User: This site on UDP-N-acetylglucosamine 2-epimerase from Bacteroidota poses a mixed chemical problem: a strand with backbone groups to hydrogen-bond, greasy side chains to cover, and charges nearby. How does a minibinder deal with all three?

Target: MKLGVLTSSRADFGIYKQLLKEISELINFEIIAFGTHLSKFHGFTIDEIKSEFSVPIHEINTVIANDDMNSISTSYGLTVQKFVDFWDNNNFDIVLCLGDRYEMNAAVQAGIPYNIRFAHFHGEKNLLVRLIIFTGIK

Starting binder: EPFIDEDDDAFVIDFTANDDGTLNVTVENEDGDTRTQRNVDADNPDDFRPLLKGYPLIAPLVVAMMRFLARRWRAARDDDDDDD

Predicted structure:
């Protein structure tokens, strides 16, 4: 199995880091880092990912450095465009999504016409956890 | 006929913890029907493998999630005021 792991922010990576360590014992995976991980404005947190894992890491620049609503909406559109090229050139059996920020939504939406199978992890703190697996528009 | 399979458009897997540290695994298919395997030991994942018969490729991911959840559940019960 070839597992892709989408991560767009330090906060979501931090929450799920231990899950990725458990996965690494059973499944070879590749990390797909985008969003604020690659922004110097946000601390360039891709370095934290590289310090924790030696698996292949794809780096996709998707963020415009301004904080206004136009820049955020433009970054959403840029994310969709960048992920079209990514999904066209990369094949995975399952793609695990860490978090549900707007950047993650854009990456997922770009993958829908490619029939990418996404697994979206939703967790309550310490009690109920839900894994949603889907292909296509839902 | 498998309850879920790799050709389904969507399905959900829920995990809930029991007081004894075992987990219940509930699968919801795309029609909204559910099946639950109760009292699964995270260290013996074969207990829930029949639920995944139609999609065996996902089983290692489910195992990893069960191990992750079991560790967090045990830590939450044992370490209310400790730093880990």
């Amino acid at each position: 199995m070839k597992l892709g792991v989408l991560t767009s922010s330090r906060a979501d990576f931090g929450i799920y880091k231990q899950l990725l360590k458990e996965i690494s014992e059973l499944i070879n995976f590749e990390i797909i880092a985008f969003g604020t991980h690659l922004s110097k404005f946000h601390g360039f947190t891709i370095d934290e990912i590289k310090s924790e894992f030696s698996v292949p890491i794809h780096e996709i620049n998707t963020v415009i450095a301004n904080d206004d609503m136009n820049s955020i909406s433009t970054s959403y559109g840029l994310t969709v465009q960048k992920f079209v090229d990514f999904w066209d050139n990369n094949n995975f059996d399952i793609v695990l999504c860490l978090g549900d920020r707007y950047e993650m939504n854009a990456a997922v939406q770009a993958g829908i016409p490619y029939n990418i199978r996404f697994a979206h992890f939703h967790g309550e703190k310490n009690l109920l956890v839900r894994l949603i697996i889907f292909t296509g528009i839902k | 006929e498998p309850f879920i399979d790799e050709d389904d458009d969507a399905f959900v897997i829920d995990f809930t913890a029991n007081d004894d540290g075992t987990l219940n695994v509930t699968v919801e298919n795309e029609d909204g029907d559910t099946r639950t395997q109760r009292n699964v030991d995270a260290d013996n994942p074969d207990d829930f493998r029949p639920l995944l018969k139609g999609y065996p490729l996902i089983a290692p991911l489910v195992v990893a999630m069960m191990r992750f959840l079991a560790r967090r559940w045990r830590a939450a019960r044992d370490d209310d005021d400790d730093d880990d």

Model: The 84-residue binder pairs its first strand with the target's strand from V129 to I133. Its second helix lies against that strand's side chains and the target helix bearing L19, E22 and I23. All structures and binding effects here, however plausible, are computed rather than measured.

User: Tell me if changing the binder's F to V at position 11 and L to V at position 61 compromises binding.

Model: No, predicted binding is intact, and the starting binder remains the best design so far. V11 keeps the backbone hydrogen bond to target I133 but stops packing against it, while V61 loses target I23. Smaller hydrophobic residues seem tolerable at both positions.

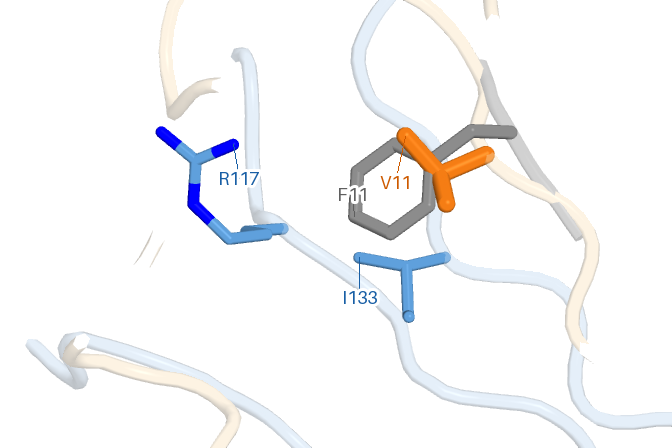
F to V at position 11 near target R117 and I133, with the old side chain gray, the new one orange and target residues blue. Only one of the repeated predictions is pictured each time, with dashes for its possible hydrogen bonds; a bond that most other predictions lack is treated as absent in the text.

User: Is Y to F at position 55 with R to Q at position 71 an upgrade or a downgrade?

Model: Neither; the prediction is a sideways move, so neither change is kept. F55 adds contact with target I94, and Q71 replaces a salt bridge to target E22 with a hydrogen bond, possibly an adequate substitute.

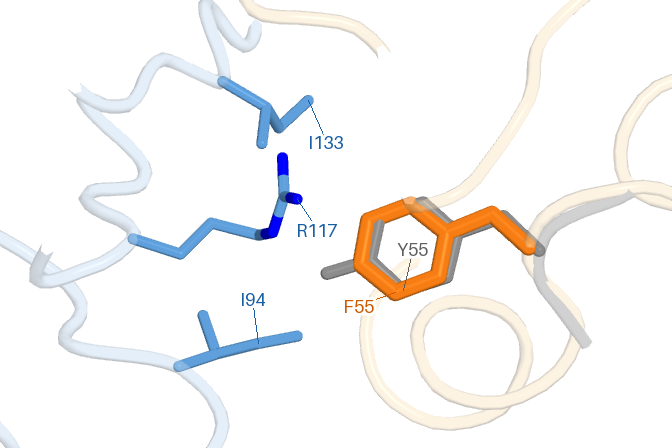
Y to F at position 55, with target I94, R117 and I133.

User: Would the binder hold more firmly with D to N at position 14, F to I at position 15 and L to K at position 61?

Model: No, far less firmly, by prediction. No reliable bound arrangement emerges, so there are no new contacts to compare. Placing a charge where binder L61 meets the hydrophobic target I23 is a plausible cause, though this round does not isolate it.

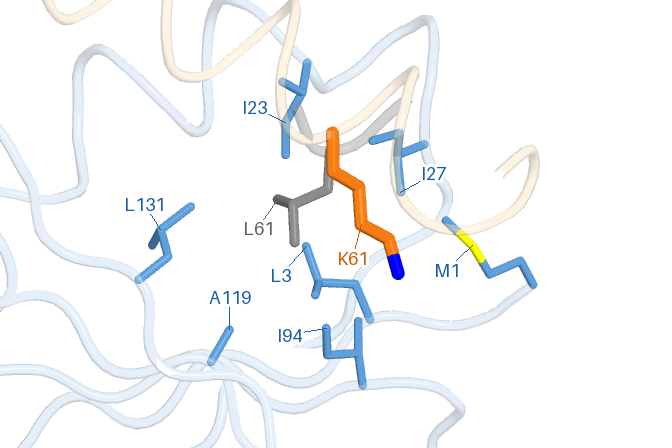
L to K at position 61, with target residues including I23, I94 and L131.

User: Do D to G at position 14 and A to E at position 64 compromise binding?

Model: No, modelled binding is about the same. G14 gives up the salt bridge to target R130, and E64 rests against target I23 and L26, close to the like charge of E22. Both look costly, and the contacts do not explain the tolerance.

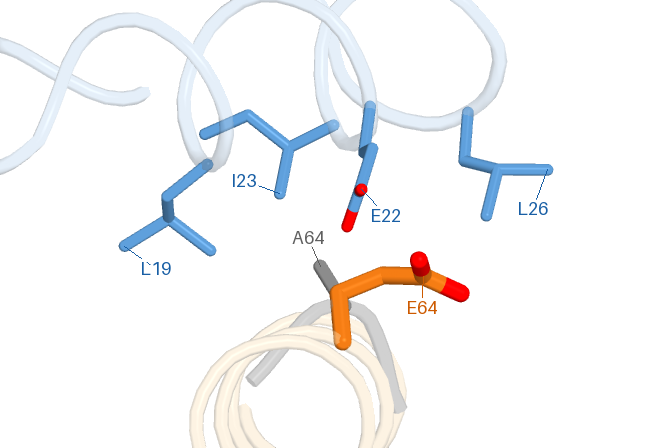
A to E at position 64, with target L19, E22, I23 and L26.

User: Upgrade or downgrade: D to N at position 9, I to Q at position 58 and R to M at position 71?

Model: A large predicted downgrade. Salt bridges to target K138 and E22 disappear, and Q58 loses the isoleucine's packing against target I94 and I133. Uncovering those hydrophobic residues may matter, as may losing both bridges together.

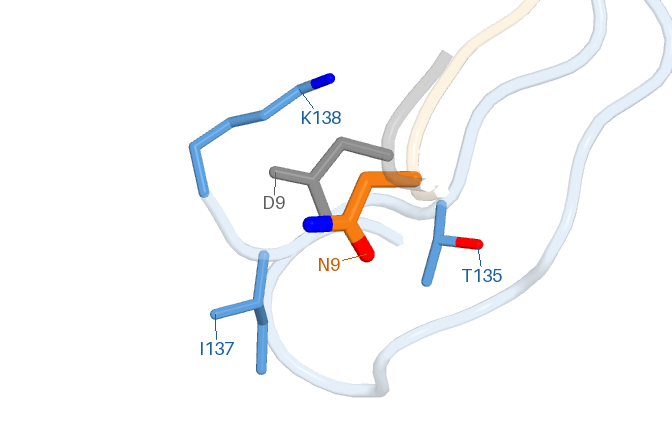
D to N at position 9, with target T135, I137 and K138.

User: Would E to S at position 6, F to W at position 11 and I to M at position 13 give a firmer hold?

Model: No, a weaker one is expected. All three keep their backbone hydrogen bonds, but M13 no longer leans on target I133, and binder I58 loses target I94. Isoleucine's branched shape favors strands, so flexible methionine may be a poor replacement.

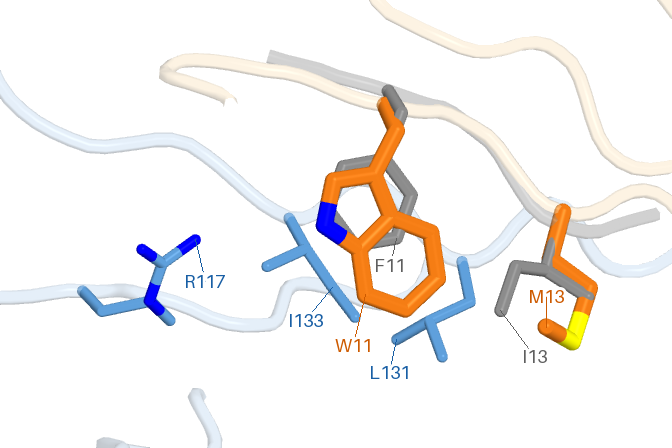
F to W at position 11 and I to M at position 13, with target R117, L131 and I133.

User: Tell me if binding suffers with D to H at position 9, D to E at position 14 and F to Y at position 15.

Model: No, computed binding holds about level. H9 touches target K138 without the salt bridge, while E14 preserves the bridge to target R130. Y15 loses side-chain contact with target V129 but keeps the backbone pairing, which may be enough.

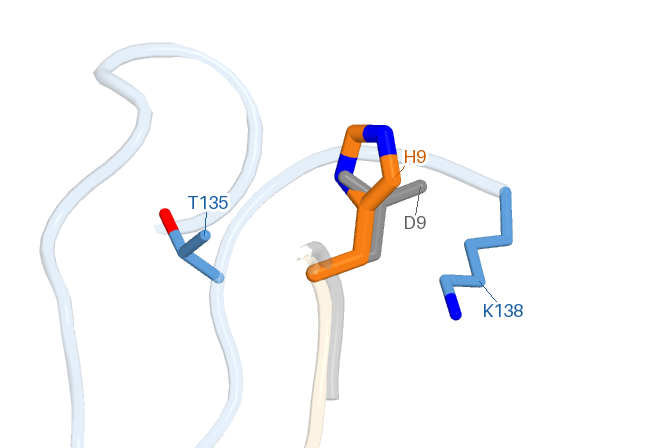
D to H at position 9, with target T135 and K138.

User: Is A to F at position 64 with F to Y at position 68 a step up or down?

Model: A long step down in predicted binding. F64 touches more of the target helix, but binder L61 and V63 lose their contacts there, suggesting that the ring props the helices apart. Y68, with its added hydroxyl, keeps target L19 but loses Q18 and F121. Either change could be responsible.

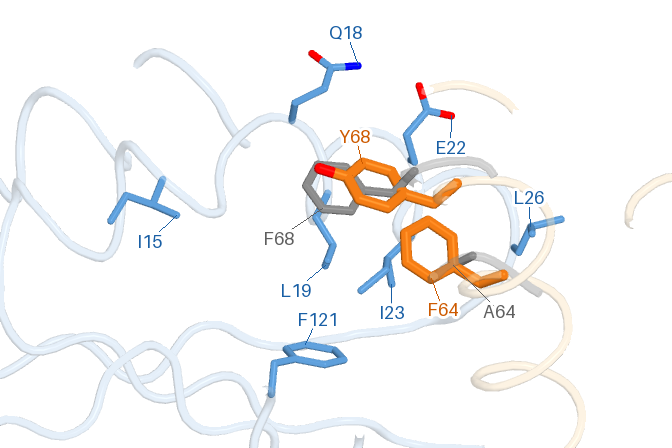
A to F at position 64 and F to Y at position 68, with target residues including L19, I23 and F121.

User: With A to N at position 10 and F to W at position 68, would the binder hold more firmly?

Model: Yes, a firmer hold is predicted, and this becomes the best design so far. N10 still lies against target F134 and adds a hydrogen bond to the backbone of target T135. W68 keeps target Q18 and L19 and reaches Y16 in place of F121. The new bond, the broader ring or both may help, and both changes carry forward.

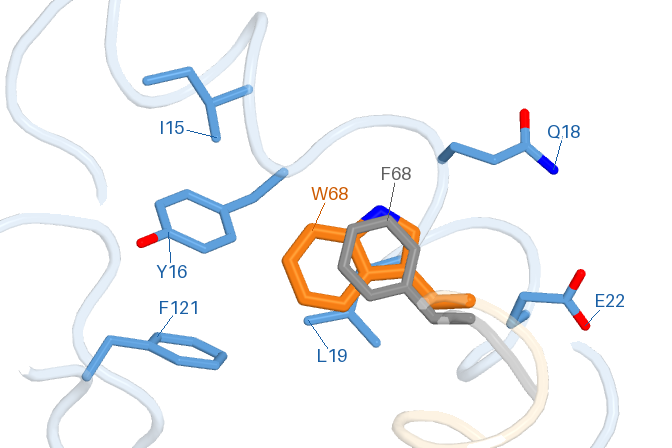
F to W at position 68, with target residues including Y16, Q18, L19 and F121.

User: On that design, do L to Q at position 61 and A to V at position 64 compromise binding?

Model: Yes, predicted binding is badly compromised. Q61 leaves target I23 for M1 and I27, and V64 loses target E22. A polar amide probably suits this greasy patch poorly, and valine is less favorable in a helix than alanine.

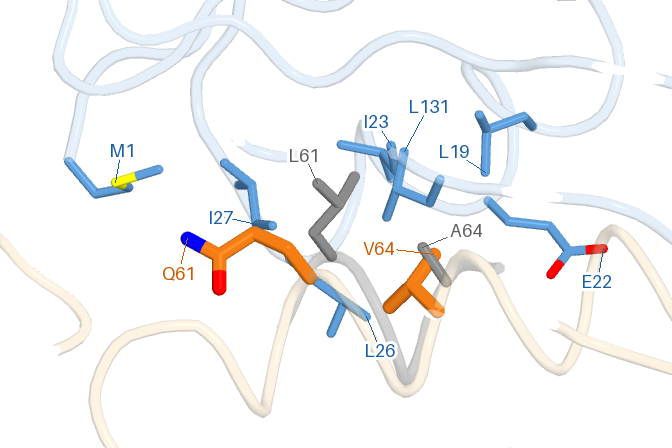
L to Q at position 61 and A to V at position 64, with target residues including M1, E22, I23 and I27.

User: Is E to K at position 6 with R to F at position 67 an upgrade or a downgrade?

Model: Neither, according to the prediction. The hydrogen bond from binder position 6 to target R117 uses the backbone, which may explain why reversing the charge matters little. F67 keeps target E22 but loses L26 and the salt bridge to E25, so that bridge appears dispensable.

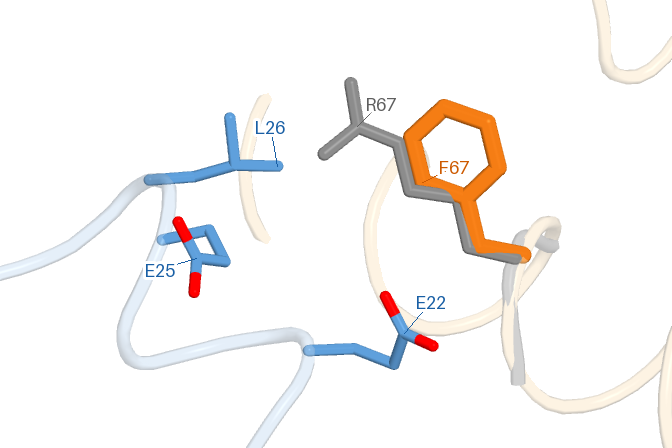
R to F at position 67, with target E22, E25 and L26.

User: Would D to A at position 5, A to D at position 17 and R to L at position 67 tighten the grip?

Model: No, the modelled grip is much looser. Binder position 5 has little contact to lose, D17 loses the alanine's packing against target L128, and L67 only grazes target E22. Since losing the arginine is tolerated in the previous round, suspicion leans toward aspartate, a poor strand former, beside the target's leucines.

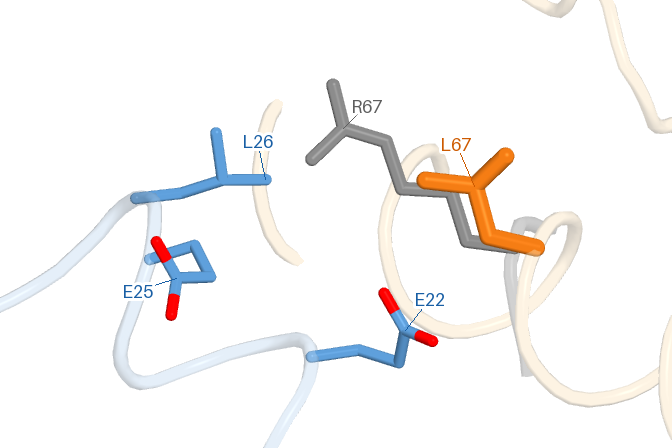
R to L at position 67, with target E22, E25 and L26.

User: Tell me if F to I at position 15 and P to F at position 56 compromise binding.

Model: No, it is expected to stay about the same. I15 loses a backbone bond to target L128 but still pairs with and packs against V129, while F56 makes no lasting contact. This makes I15 a less likely culprit in the third round.

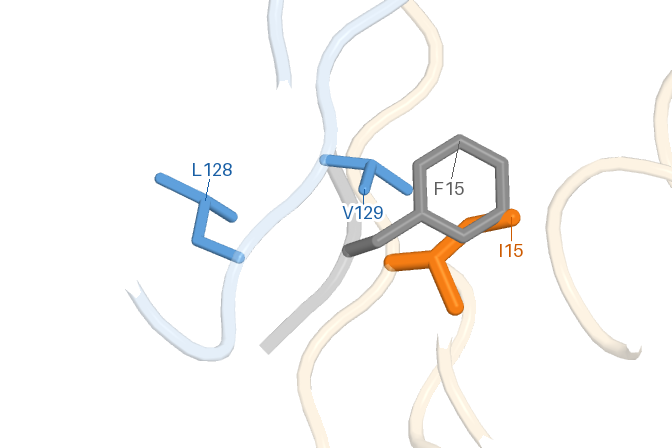
F to I at position 15, with target L128 and V129.

User: Upgrade or downgrade: I to K at position 13, A to G at position 17 and L to F at position 61?

Model: A severe predicted downgrade, and the binder shifts. Its strand slips out of register: K13 pairs with target I133 instead of L131, which now pairs with binder F15. F61 trades target I23 for a cluster including L3, I94 and L96, but those contacts apparently cannot offset the disruption.

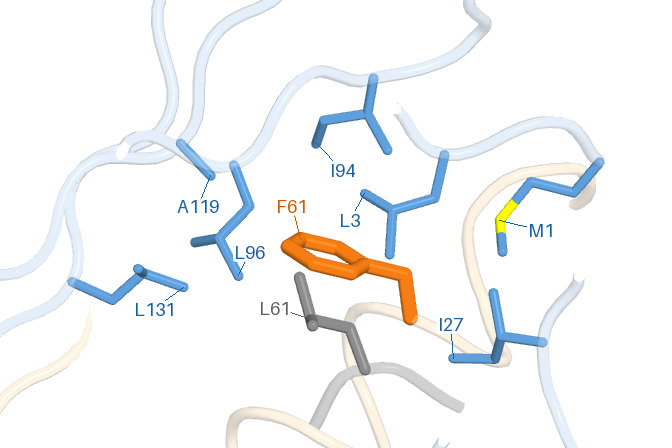
L to F at position 61, with target residues including M1, L3, I94, L96 and A119.

User: Would the hold be firmer with D to N at position 14 and L to P at position 61?

Model: No, it is computed to be less firm. N14 reduces the salt bridge with target R130 to a hydrogen bond, and P61 only brushes target I23 and L96. The earlier G14 variant manages without that bridge, so proline, which packs little here and can distort a helix, is the likelier cause.

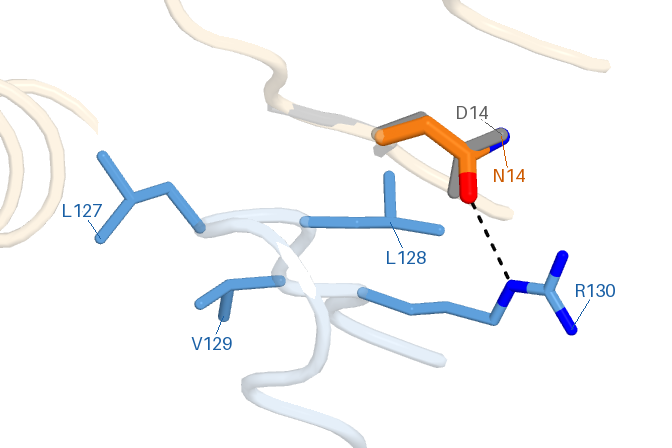
D to N at position 14, with target L127, L128, V129 and R130.

User: Is binding compromised by I to T at position 13, F to Q at position 15 and L to M at position 69?

Model: Yes, heavily, in the prediction. T13 and Q15 still pair with target L131 and V129, but Q15 loses the packing against V129 and the backbone bond to L128. Binder T16 and A17 also lose contacts, although M69 adds target L127. The more polar strand probably covers this hydrophobic surface poorly.

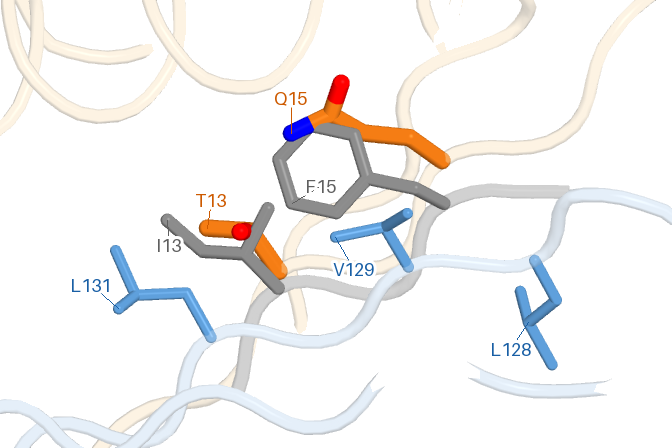
I to T at position 13 and F to Q at position 15, with target L128, V129 and L131.

User: Are F to L at position 15, L to I at position 61 and V to E at position 63 an upgrade or a downgrade?

Model: A predicted upgrade, and all three carry forward in the best design so far. I61 contacts target I94 and L131 instead of I23, while E63 stays against target L26. L15 keeps target V129, and although its backbone bond to L128 goes, binder A17 now pairs with target L127. Longer strand pairing and rearranged packing may both contribute, but no single change can take the credit.

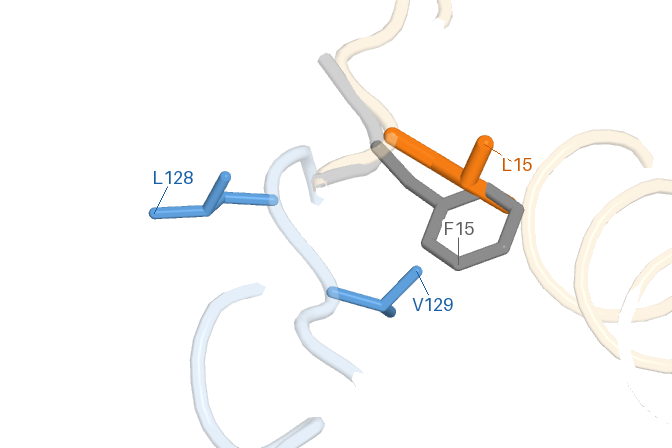
F to L at position 15, with target L128 and V129.

User: Would that binder hold more firmly with D to G at position 9, N to R at position 29 and R to K at position 49?

Model: No, less firmly, by prediction. Binder positions 29 and 49 have no stable target contact before or after. G9 loses a backbone hydrogen bond to target R117, though binder D8 picks one up, and binder I61 loses target L131. Glycine may loosen the loop, but the contacts leave the cause unclear.

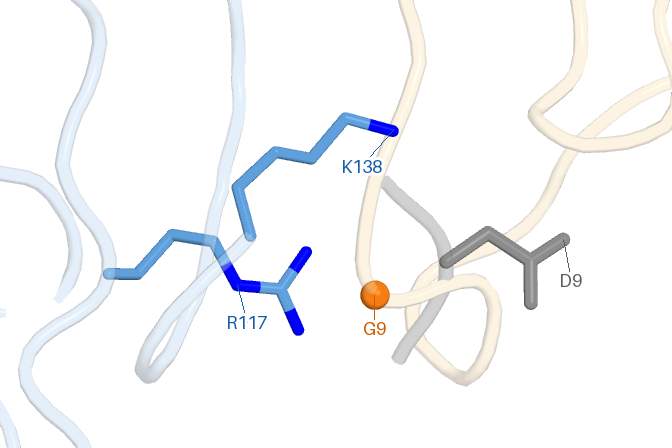
D to G at position 9, with target R117 and K138.

User: Which design comes out best overall?

Model: The one from round seventeen, with a confidently modelled interface and better predicted binding than the start. It carries A to N at position 10, F to L at position 15, L to I at position 61, V to E at position 63 and F to W at position 68.

Its sequence: EPFIDEDDDNFVIDLTANDDGTLNVTVENEDGDTRTQRNVDADNPDDFRPLLKGYPLIAPIVEAMMRWLARRWRAARDDDDDDD

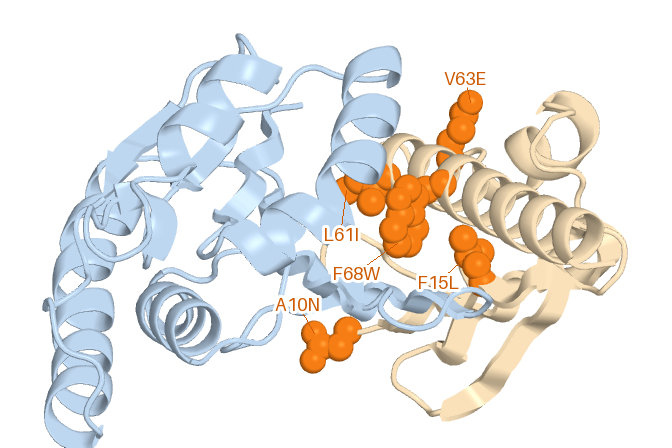
The whole final complex, with the target pale blue, the binder pale orange and side chains that differ from the start as orange spheres.

User: What does this target want from a binder?

Model: Because the changes come in groups, each preference is an inference. The predictions favor a strand whose positions 11, 13, 15 and 17 pair with target I133, L131, V129 and L127. They favor isoleucine at 13, a largely hydrophobic residue such as leucine at 15, and alanine at 17, with asparagine at 10 bonding to target T135.

On the binder's helix, they favor an aliphatic residue at 61, with isoleucine in the best design, and tryptophan at 68 against target Y16, L19 and F121. Alanine is the safe choice at 64: glutamate is tolerated, but phenylalanine and valine appear only in designs predicted to be much weaker. Individual salt bridges from binder positions 14, 67 and 71 seem negotiable.

The predictions argue against lysine, glutamine, proline or phenylalanine at 61, glutamine at 15 or 58, polar residues at 13, and aspartate or glycine at 17. Above all, they favor keeping the strand in register and the target's hydrophobic surface covered by side chains that fit it.